The target was a bacterial PIN domain-containing protein.

Target sequence: MSANGLLIDTHVLLWELMDSPRLSPDHRRALDSDVPKFVSAATIWEIAIKSAIGKLRMPNRLLEVLAESDIEGLLIRAEHAMQCALLPRHHGDPFDRMLIAQARLEGLTILTIDRAFRDYDVAVV

Starting nanobody, numbered sequentially along the chain: QVQLQESGGGLVQAGGSLRLSCAASGRSSFGKVAGWYRQAPGKERELVATITYRGSADYADSVRGRFTIARDNAKNTVYLQMNSLNPEDTAVYYCNAKIKGIFETVETDYWGQGTQVTVSS

Modelled complex:
């Protein structure tokens, strides 16, 4: 695991919040540890957009539930946004690119089921 | 808003034990760090014990080894088991939750109304 903590992608976050059996044993183990855990503002943005267009359901009281847990919020800094332009063009999704940029700059390990993240120089579980 | 309610205080003889409980009401929780503080007459409020969301506890030197803090996130309750009580433990005990919005920098302390613990000699 990264020394600086975990950055949780959308699917893993939603499964953690719902206590879903879809959460893998490796992800459950990581989330149950004392390692710092982060959710990006970009992930909140992604959930909001996908909910508005009917692709997922907004969890009730999402921000309040997160604030009551051991998950910390990770704000988007200008440095994160500028780093997105420097990433190789393996993946076009702007939310995923922001997570990759943040993880690289903050030294975080991404929790995700999407193997496309492994095309980047970033730690992934 | 978090509303906290302590219970379990009372009168006990020296050497005895008490278990304090603090329930967070409604849809509230204790957040990342919960704690117990106490205030004896004429003294400042002092930290007794803290516990993180994952259960890591820390104690004031004066109570270490005698008191145990525990946290049940499913029941939204924090406990303080107080053993080997002595008259110096007499105080009003307050539970505390430190809450910060997920993307905010300002932390807010929430306090219960307190429960009296009196240890007779």
């Amino acid at each position: 695991m990264s020394a600086n903590g975990l950055l949780i992608d959308t699917h893993v976050l939603l499964w953690e919040l719902m206590d879903s059996p879809r959460l893998s044993p490796d992800h459950r183990r990581a989330l149950d540890s004392d390692v710092p855990k982060f959710v990006s503002a970009a992930t909140i943005w992604e959930i909001a957009i996908k909910s508005a267009i009917g692709k997922l359901r907004m969890p009730n009281r999402l921000l309040e539930v997160l604030a009551e847990s051991d998950i910390e919020g990770l704000l988007i800094r200008a440095e994160h946004a500028m780093q997105c332009a420097l990433l190789p063009r393996h993946h076009g999704d702007p939310f995923d690119r922001m997570l990759i940029a943040q993880a690289r700059l903050e030294g975080l390990t991404i929790l995700t089921i999407d193997r496309a993240f492994r095309d980047y120089d970033v730690a992934v579980v | 808003q978090v509303q906290l309610q302590e219970s379990g205080g009372g009168l006990v003889q020296a050497g005895g034990s008490l278990r304090l409980s603090c329930a967070a009401s409604g849809r509230s929780s204790f957040g990342k760090v919960a704690g117990w503080y106490r205030q004896a007459p004429g003294k400042e409020r002092e930290l007794v014990a803290t516990i993180t969301y994952r259960g890591s506890a820390d104690y004031a030197d004066s109570v270490r080894g005698r008191f145990t803090i525990a946290r049940d996130n499913a029941k939204n309750t924090v406990y303080l088991q107080m053993n080997s009580l002595n008259p110096e433990d007499t105080a009003v005990y307050y539970c505390n939750a430190k809450i910060k919005g997920i993307f905010e920098t300002v932390e807010t302390d929430y306090w219960g109304q307190g429960t009296q613990v009196t240890v007779s000699s």

All structures and binding outcomes described here were predicted by computation, not measured.

## Trial 1: Position 32

The change p.Lys32Thr, in the binder's CDR1 loop, was predicted to be damaging. Lys32 had hydrogen-bonded to the target backbone at Ser69 and Ile71 and rested against target Glu72. With threonine, the nanobody could not be placed reliably. A short, neutral side chain probably could not replace lysine's reach into this acidic region.

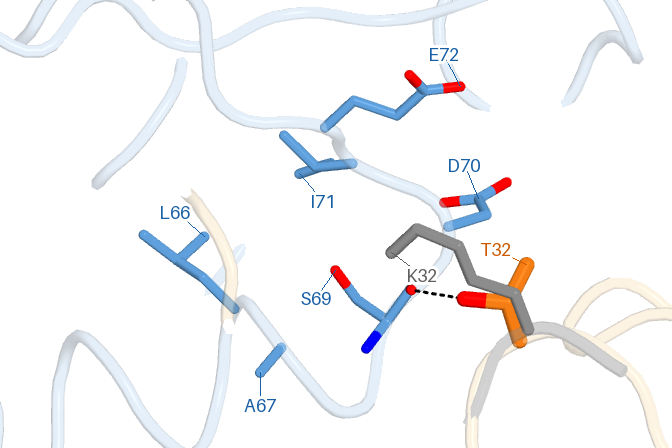
The site of p.Lys32Thr, with the old side chain gray, the new one orange, and target residues including Ser69, Ile71 and Glu72 blue. Dashes in these pictures mark polar contacts in a single prediction; the text follows the consensus of the predictions, so the two can differ.

## Trial 2: Position 103

With p.Phe103Met in CDR3, computed binding went down. The phenylalanine ring had covered a largely nonpolar target patch formed by Ser40, Ala41, Ile44, Gly73, Leu74 and Leu75. Methionine gave no dependable model of the complex, suggesting that a flexible hydrophobic chain was a poor substitute for a broad, rigid ring.

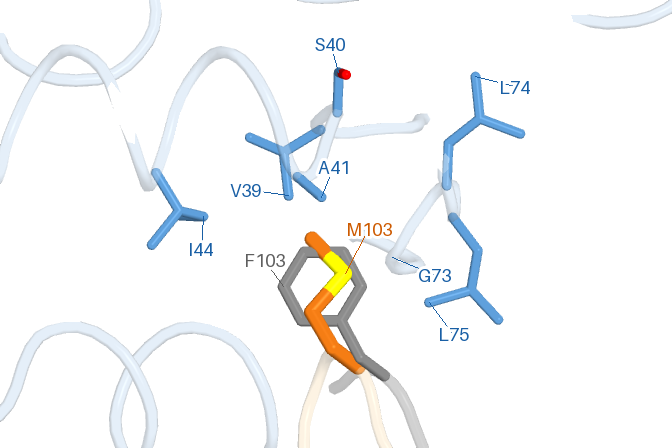
The change p.Phe103Met beside target Ala41, Ile44 and Leu75.

## Trial 3: Position 28

The CDR1 change p.Ser28Arg was predicted to be tolerated, with binding about level. Serine had only grazed target Glu68, whereas arginine formed a salt bridge with it and also lay against target Glu64. The new ion pair may have only repaid the cost of displacing water and ordering a long side chain. The parent sequence, the best design so far, kept serine.

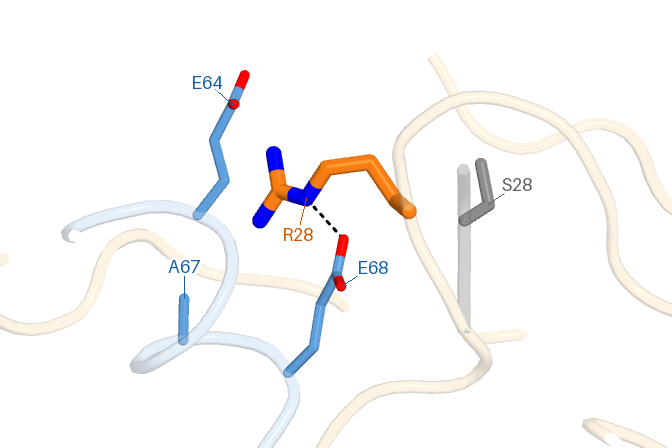
The change p.Ser28Arg near target Glu64, Ala67 and Glu68.

## Trial 4: Positions 27, 28 and 32

The variant p.Arg27Tyr + p.Ser28Thr + p.Lys32Trp was expected to be a weaker binder. In the parent sequence, Arg27 met target Arg61, Ser28 brushed target Glu68, and Lys32 bonded to the target backbone. No trustworthy arrangement emerged for the variant. Loss of the lysine was a plausible cause, given trial 1, but the three effects could not be separated.

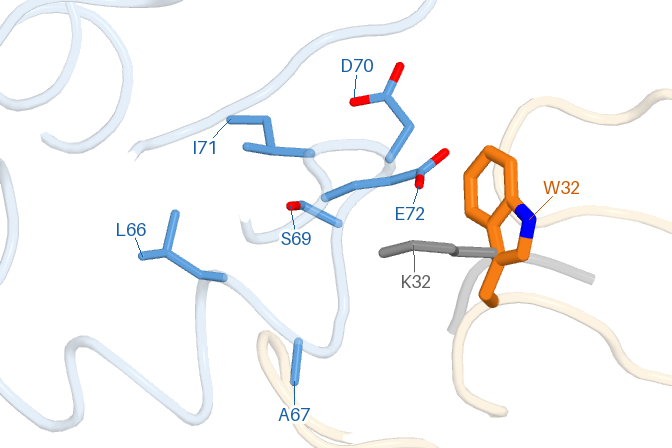
The change p.Lys32Trp beside target Ser69, Ile71 and Glu72.

## Trial 5: Position 27

After p.Arg27Phe, the modelled interaction stayed about as strong as before. Phenylalanine removed a positive charge from beside target Arg61 and made only glancing contact with that residue and Glu68. Elsewhere, binder Lys32 traded its hydrogen bonds to the backbone for a salt bridge with target Glu72, and binder Arg54 gained one with target Glu16. Gains and losses may have cancelled, and the change was not kept.

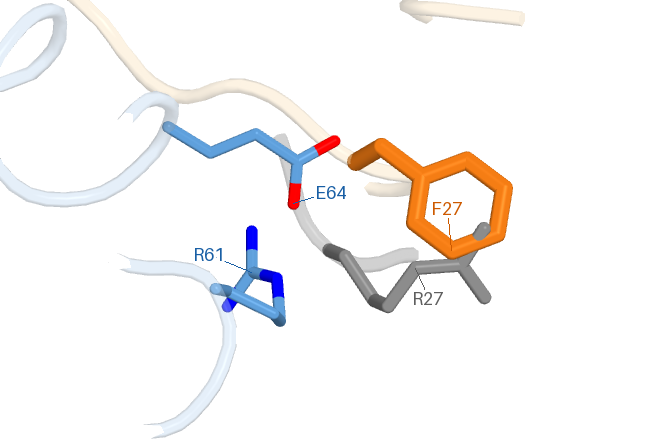
The change p.Arg27Phe near target Arg61 and Glu64, with the old binder overlaid on the new pose.

## Trial 6: Positions 31, 101 and 102

Computed binding fell with p.Gly31Arg + p.Gly101His + p.Ile102Pro. Both glycines had lightly touched the target near Ala67. Binder Ile102 had nestled against target Leu63, Leu66, Ala67, Glu72 and Gly73, with a main-chain hydrogen bond to Gly73. The variant's binding position was uncertain. Proline restricts the backbone and lacks an amide hydrogen, so it may have disrupted that pairing, although crowding at either former glycine was also possible.

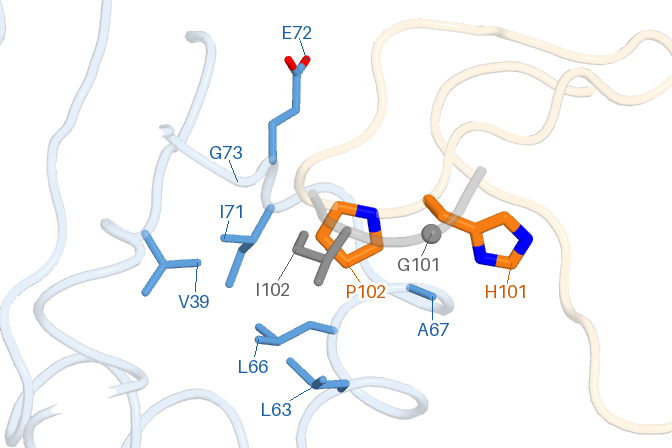
The changes p.Gly101His + p.Ile102Pro beside target Leu66, Ala67 and Gly73.

## Trial 7: Position 103

The modelled interaction got weaker with p.Phe103Gly. The ring that had lain on target Ala41, Ile44 and Leu75 was gone, and no convincing complex was obtained. Glycine presumably left the patch uncovered and loosened the loop. Together with the methionine result, this pointed to a need for aromatic bulk.

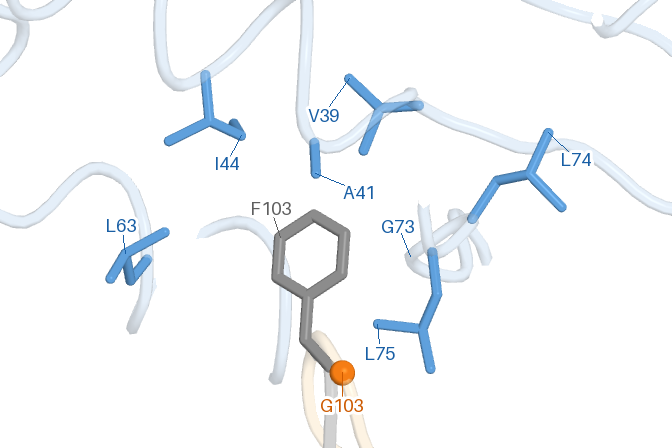
The change p.Phe103Gly near target Ile44, Leu74 and Leu75.

## Trial 8: Position 32

A nanobody carrying p.Lys32Tyr was expected to be a weaker binder. Lysine's hydrogen bonds to target Ser69 and Ile71 had no identifiable replacement, because the complex could not be modelled with confidence. Since small threonine and large tyrosine both fared poorly, the position probably needed a positive charge on a flexible chain.

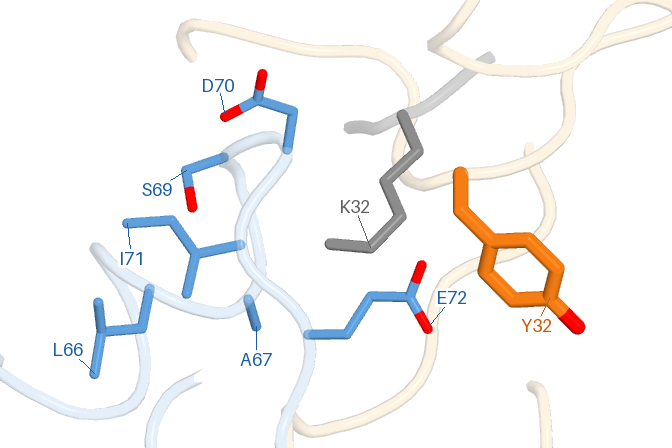
The change p.Lys32Tyr beside target Ser69, Asp70, Ile71 and Glu72.

## Trial 9: Position 102

The change p.Ile102Leu was predicted to be advantageous. Leucine kept the contacts with target Leu63, Leu66, Glu72 and Gly73, including the main-chain hydrogen bond, but lost Ala67. Binder Lys32 left its backbone partners to lie against target Asp70 and form a salt bridge with Glu72, while binder Thr52 gained a hydrogen bond to target Asp34. Moving the side-chain branch one carbon outward may have let the nanobody settle differently. Leu102 entered the parent sequence.

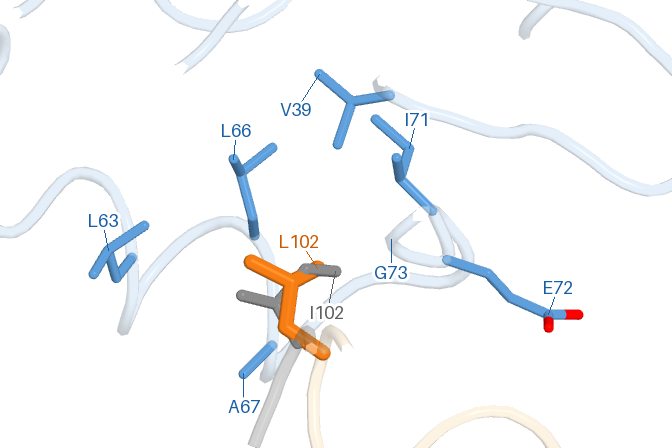
The change p.Ile102Leu among target Val39, Leu63, Leu66 and Gly73.

## Trial 10: Position 29

Computed binding went down with p.Ser29Gln in CDR1. Both serine and glutamine rested against target Glu68, so the contacts did not explain the decline. The longer side chain may have lost more freedom on binding without gaining a partner.

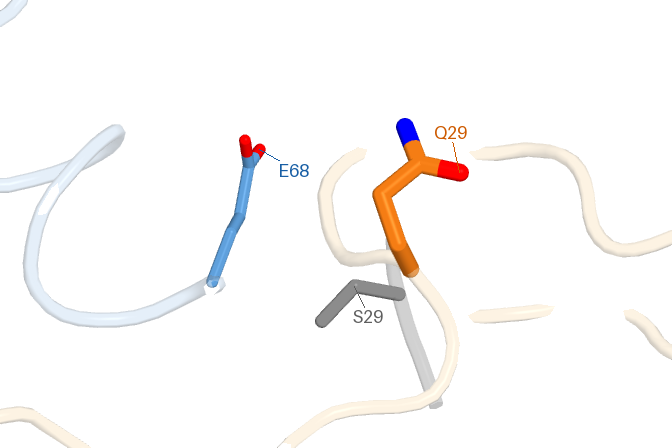
The change p.Ser29Gln next to target Glu68.

## Trial 11: Position 54

In CDR2, p.Arg54Lys was predicted to be damaging. Arginine had formed salt bridges with target Glu16, Asp32 and Asp70 and a hydrogen bond to the backbone of Leu31, despite the target's nearby Lys37. The lysine variant had no well-defined placement. Charge alone was apparently insufficient, probably because arginine's flat guanidinium group can span more partners than lysine's single amino group.

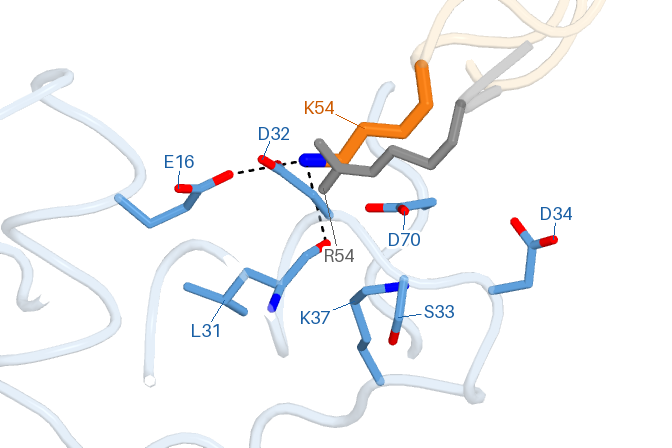
The change p.Arg54Lys among target Glu16, Leu31, Asp32, Lys37 and Asp70.

## Trial 12: Position 53

With p.Tyr53Phe in CDR2, the modelled interaction got stronger. Either ring lay against target Ser69 and Asp70, so the contacts offered no direct explanation. One possibility was that tyrosine's hydroxyl had been partly shielded from water without a compensating hydrogen bond. Phe53 joined Leu102 in the parent sequence.

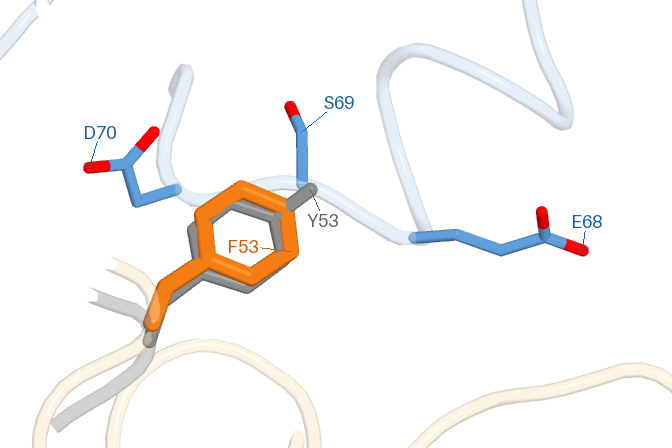
The change p.Tyr53Phe beside target Glu68, Ser69 and Asp70.

## Trial 13: Position 27

Computed binding was essentially unchanged by p.Arg27Ile. Isoleucine leaned on target Glu68, which arginine had only skimmed. Binder Ser28 gained side-chain and backbone hydrogen bonds to Glu68, and binder Gly31 paired with its main chain, but binder Leu102 lost touch with target Leu63. The added hydrogen bonds brought no clear net benefit, and the parent sequence retained Arg27.

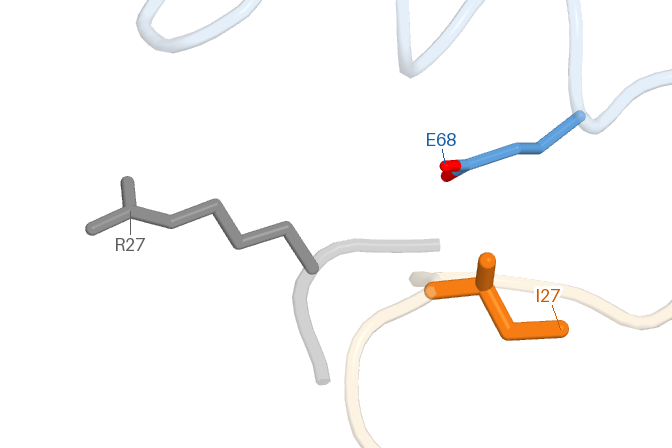
The change p.Arg27Ile at target Glu68, with the old binder overlaid on the new pose.

## Trial 14: Positions 100, 101 and 106

The CDR3 variant p.Lys100Arg + p.Gly101Pro + p.Val106Ala was expected to be a weaker binder. Arg100 preserved the salt bridge to target Glu72, Pro101 brushed target Ala67, and position 106 made no lasting contact in either form. Binder Lys32 exchanged its own Glu72 salt bridge for hydrogen bonds to the target backbone at Ala67 and Ser69. Binder Leu102 reached target Val39, while binder Thr52 lost its hold on target Asp34. These indirect losses may have mattered, but no single change could be blamed.

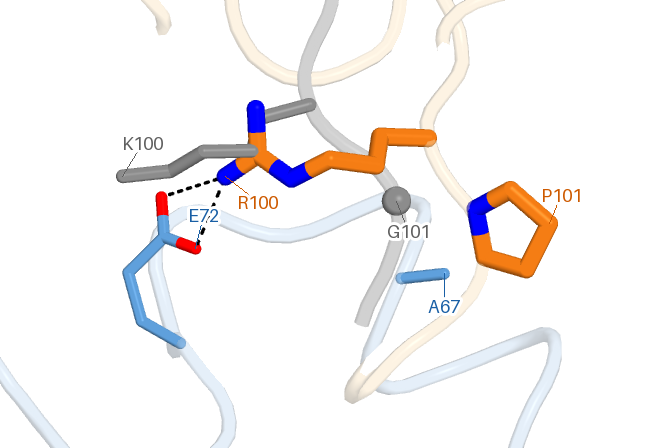
The changes p.Lys100Arg + p.Gly101Pro near target Ala67 and Glu72.

## Trial 15: Positions 28, 53 and 102

The modelled interaction weakened with p.Ser28Val + p.Phe53Tyr + p.Leu102Ile. Position 28 had no steady partner before or after, and Tyr53 met the same target residues as phenylalanine. Ile102 regained contact with target Ala67 and a main-chain bond to Gly73 that the parent sequence by then lacked. However, binder Lys100 lost its salt bridge to target Glu72, and binder Thr52 no longer rested against target Asp34. Reversing two favorable changes probably accounted for the decline, although valine was not tested alone.

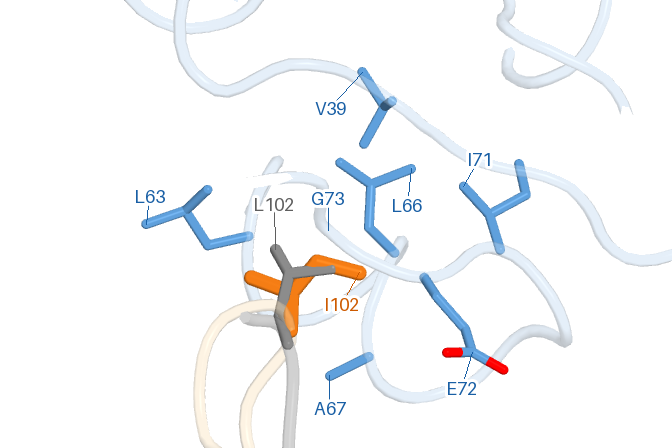
The change p.Leu102Ile among target Leu63, Leu66, Ala67 and Gly73.

## Trial 16: Positions 27, 29 and 101

The variant p.Arg27Ile + p.Ser29Ala + p.Gly101Pro was expected to be a much stronger binder, and it became the parent sequence. Ile27 settled against target Glu68, Ala29 kept serine's contact with that residue, and Pro101 lightly touched target Ala67. Binder Ser28 and Gly31 again hydrogen-bonded to Glu68, and binder Leu102 again lost target Leu63.

The same rearrangement had brought no gain in trial 13, so the contacts did not explain the large improvement. Alanine or proline may have helped hold a loop in its bound shape. Neither was tested alone, however, and proline had also appeared in the unfavorable variant of trial 14, so the credit belonged to the combination.

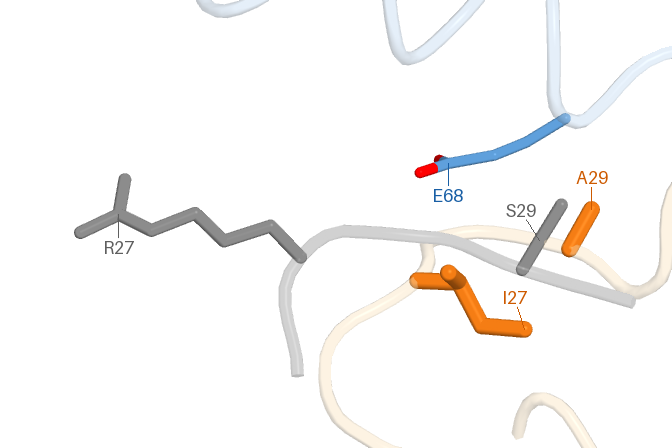
The changes p.Arg27Ile + p.Ser29Ala at target Glu68, with the old binder overlaid on the new pose.

## What the predictions favored

The best design was p.Arg27Ile + p.Ser29Ala + p.Tyr53Phe + p.Gly101Pro + p.Ile102Leu. Its interface was confidently modelled, and its computed binding was far stronger than that of the starting nanobody.

Final sequence: QVQLQESGGGLVQAGGSLRLSCAASGISAFGKVAGWYRQAPGKERELVATITFRGSADYADSVRGRFTIARDNAKNTVYLQMNSLNPEDTAVYYCNAKIKPLFETVETDYWGQGTQVTVSS

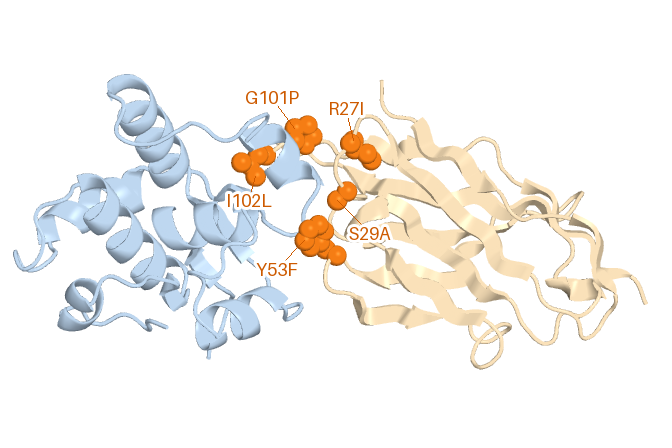
The whole final complex, with the target pale blue, the binder pale orange, and side chains that differ from the start as orange spheres.

The predictions favored hydrophobic anchors in CDR3: an aromatic Phe103 over target Ala41, Ile44, Leu74 and Leu75, and leucine in preference to isoleucine at 102, against target Val39 and Leu66. The acidic surface was best met by particular positive side chains, with binder Arg54 bridging target Glu16, Asp32 and Asp70, and binder Lys32 pairing with target Glu72. In CDR2, a ring without a hydroxyl suited position 53, while the small, polar Thr52 and Ser56 hydrogen-bonded to target Asp34. CDR1 gathered around target Glu68, with Ser28 and Gly31 supplying hydrogen bonds, and its Ile27 and Ala29 were favored as a set with Pro101 in CDR3.

The predictions argued against removing the ring at binder position 103, placing neutral residues at 32, substituting lysine at 54, or lengthening 29 to glutamine. Proline at 102 and bulky residues at 31 and 101 were unfavorable together. An extra salt bridge or hydrogen bond to target Glu68 was not, by itself, a sign of stronger predicted binding.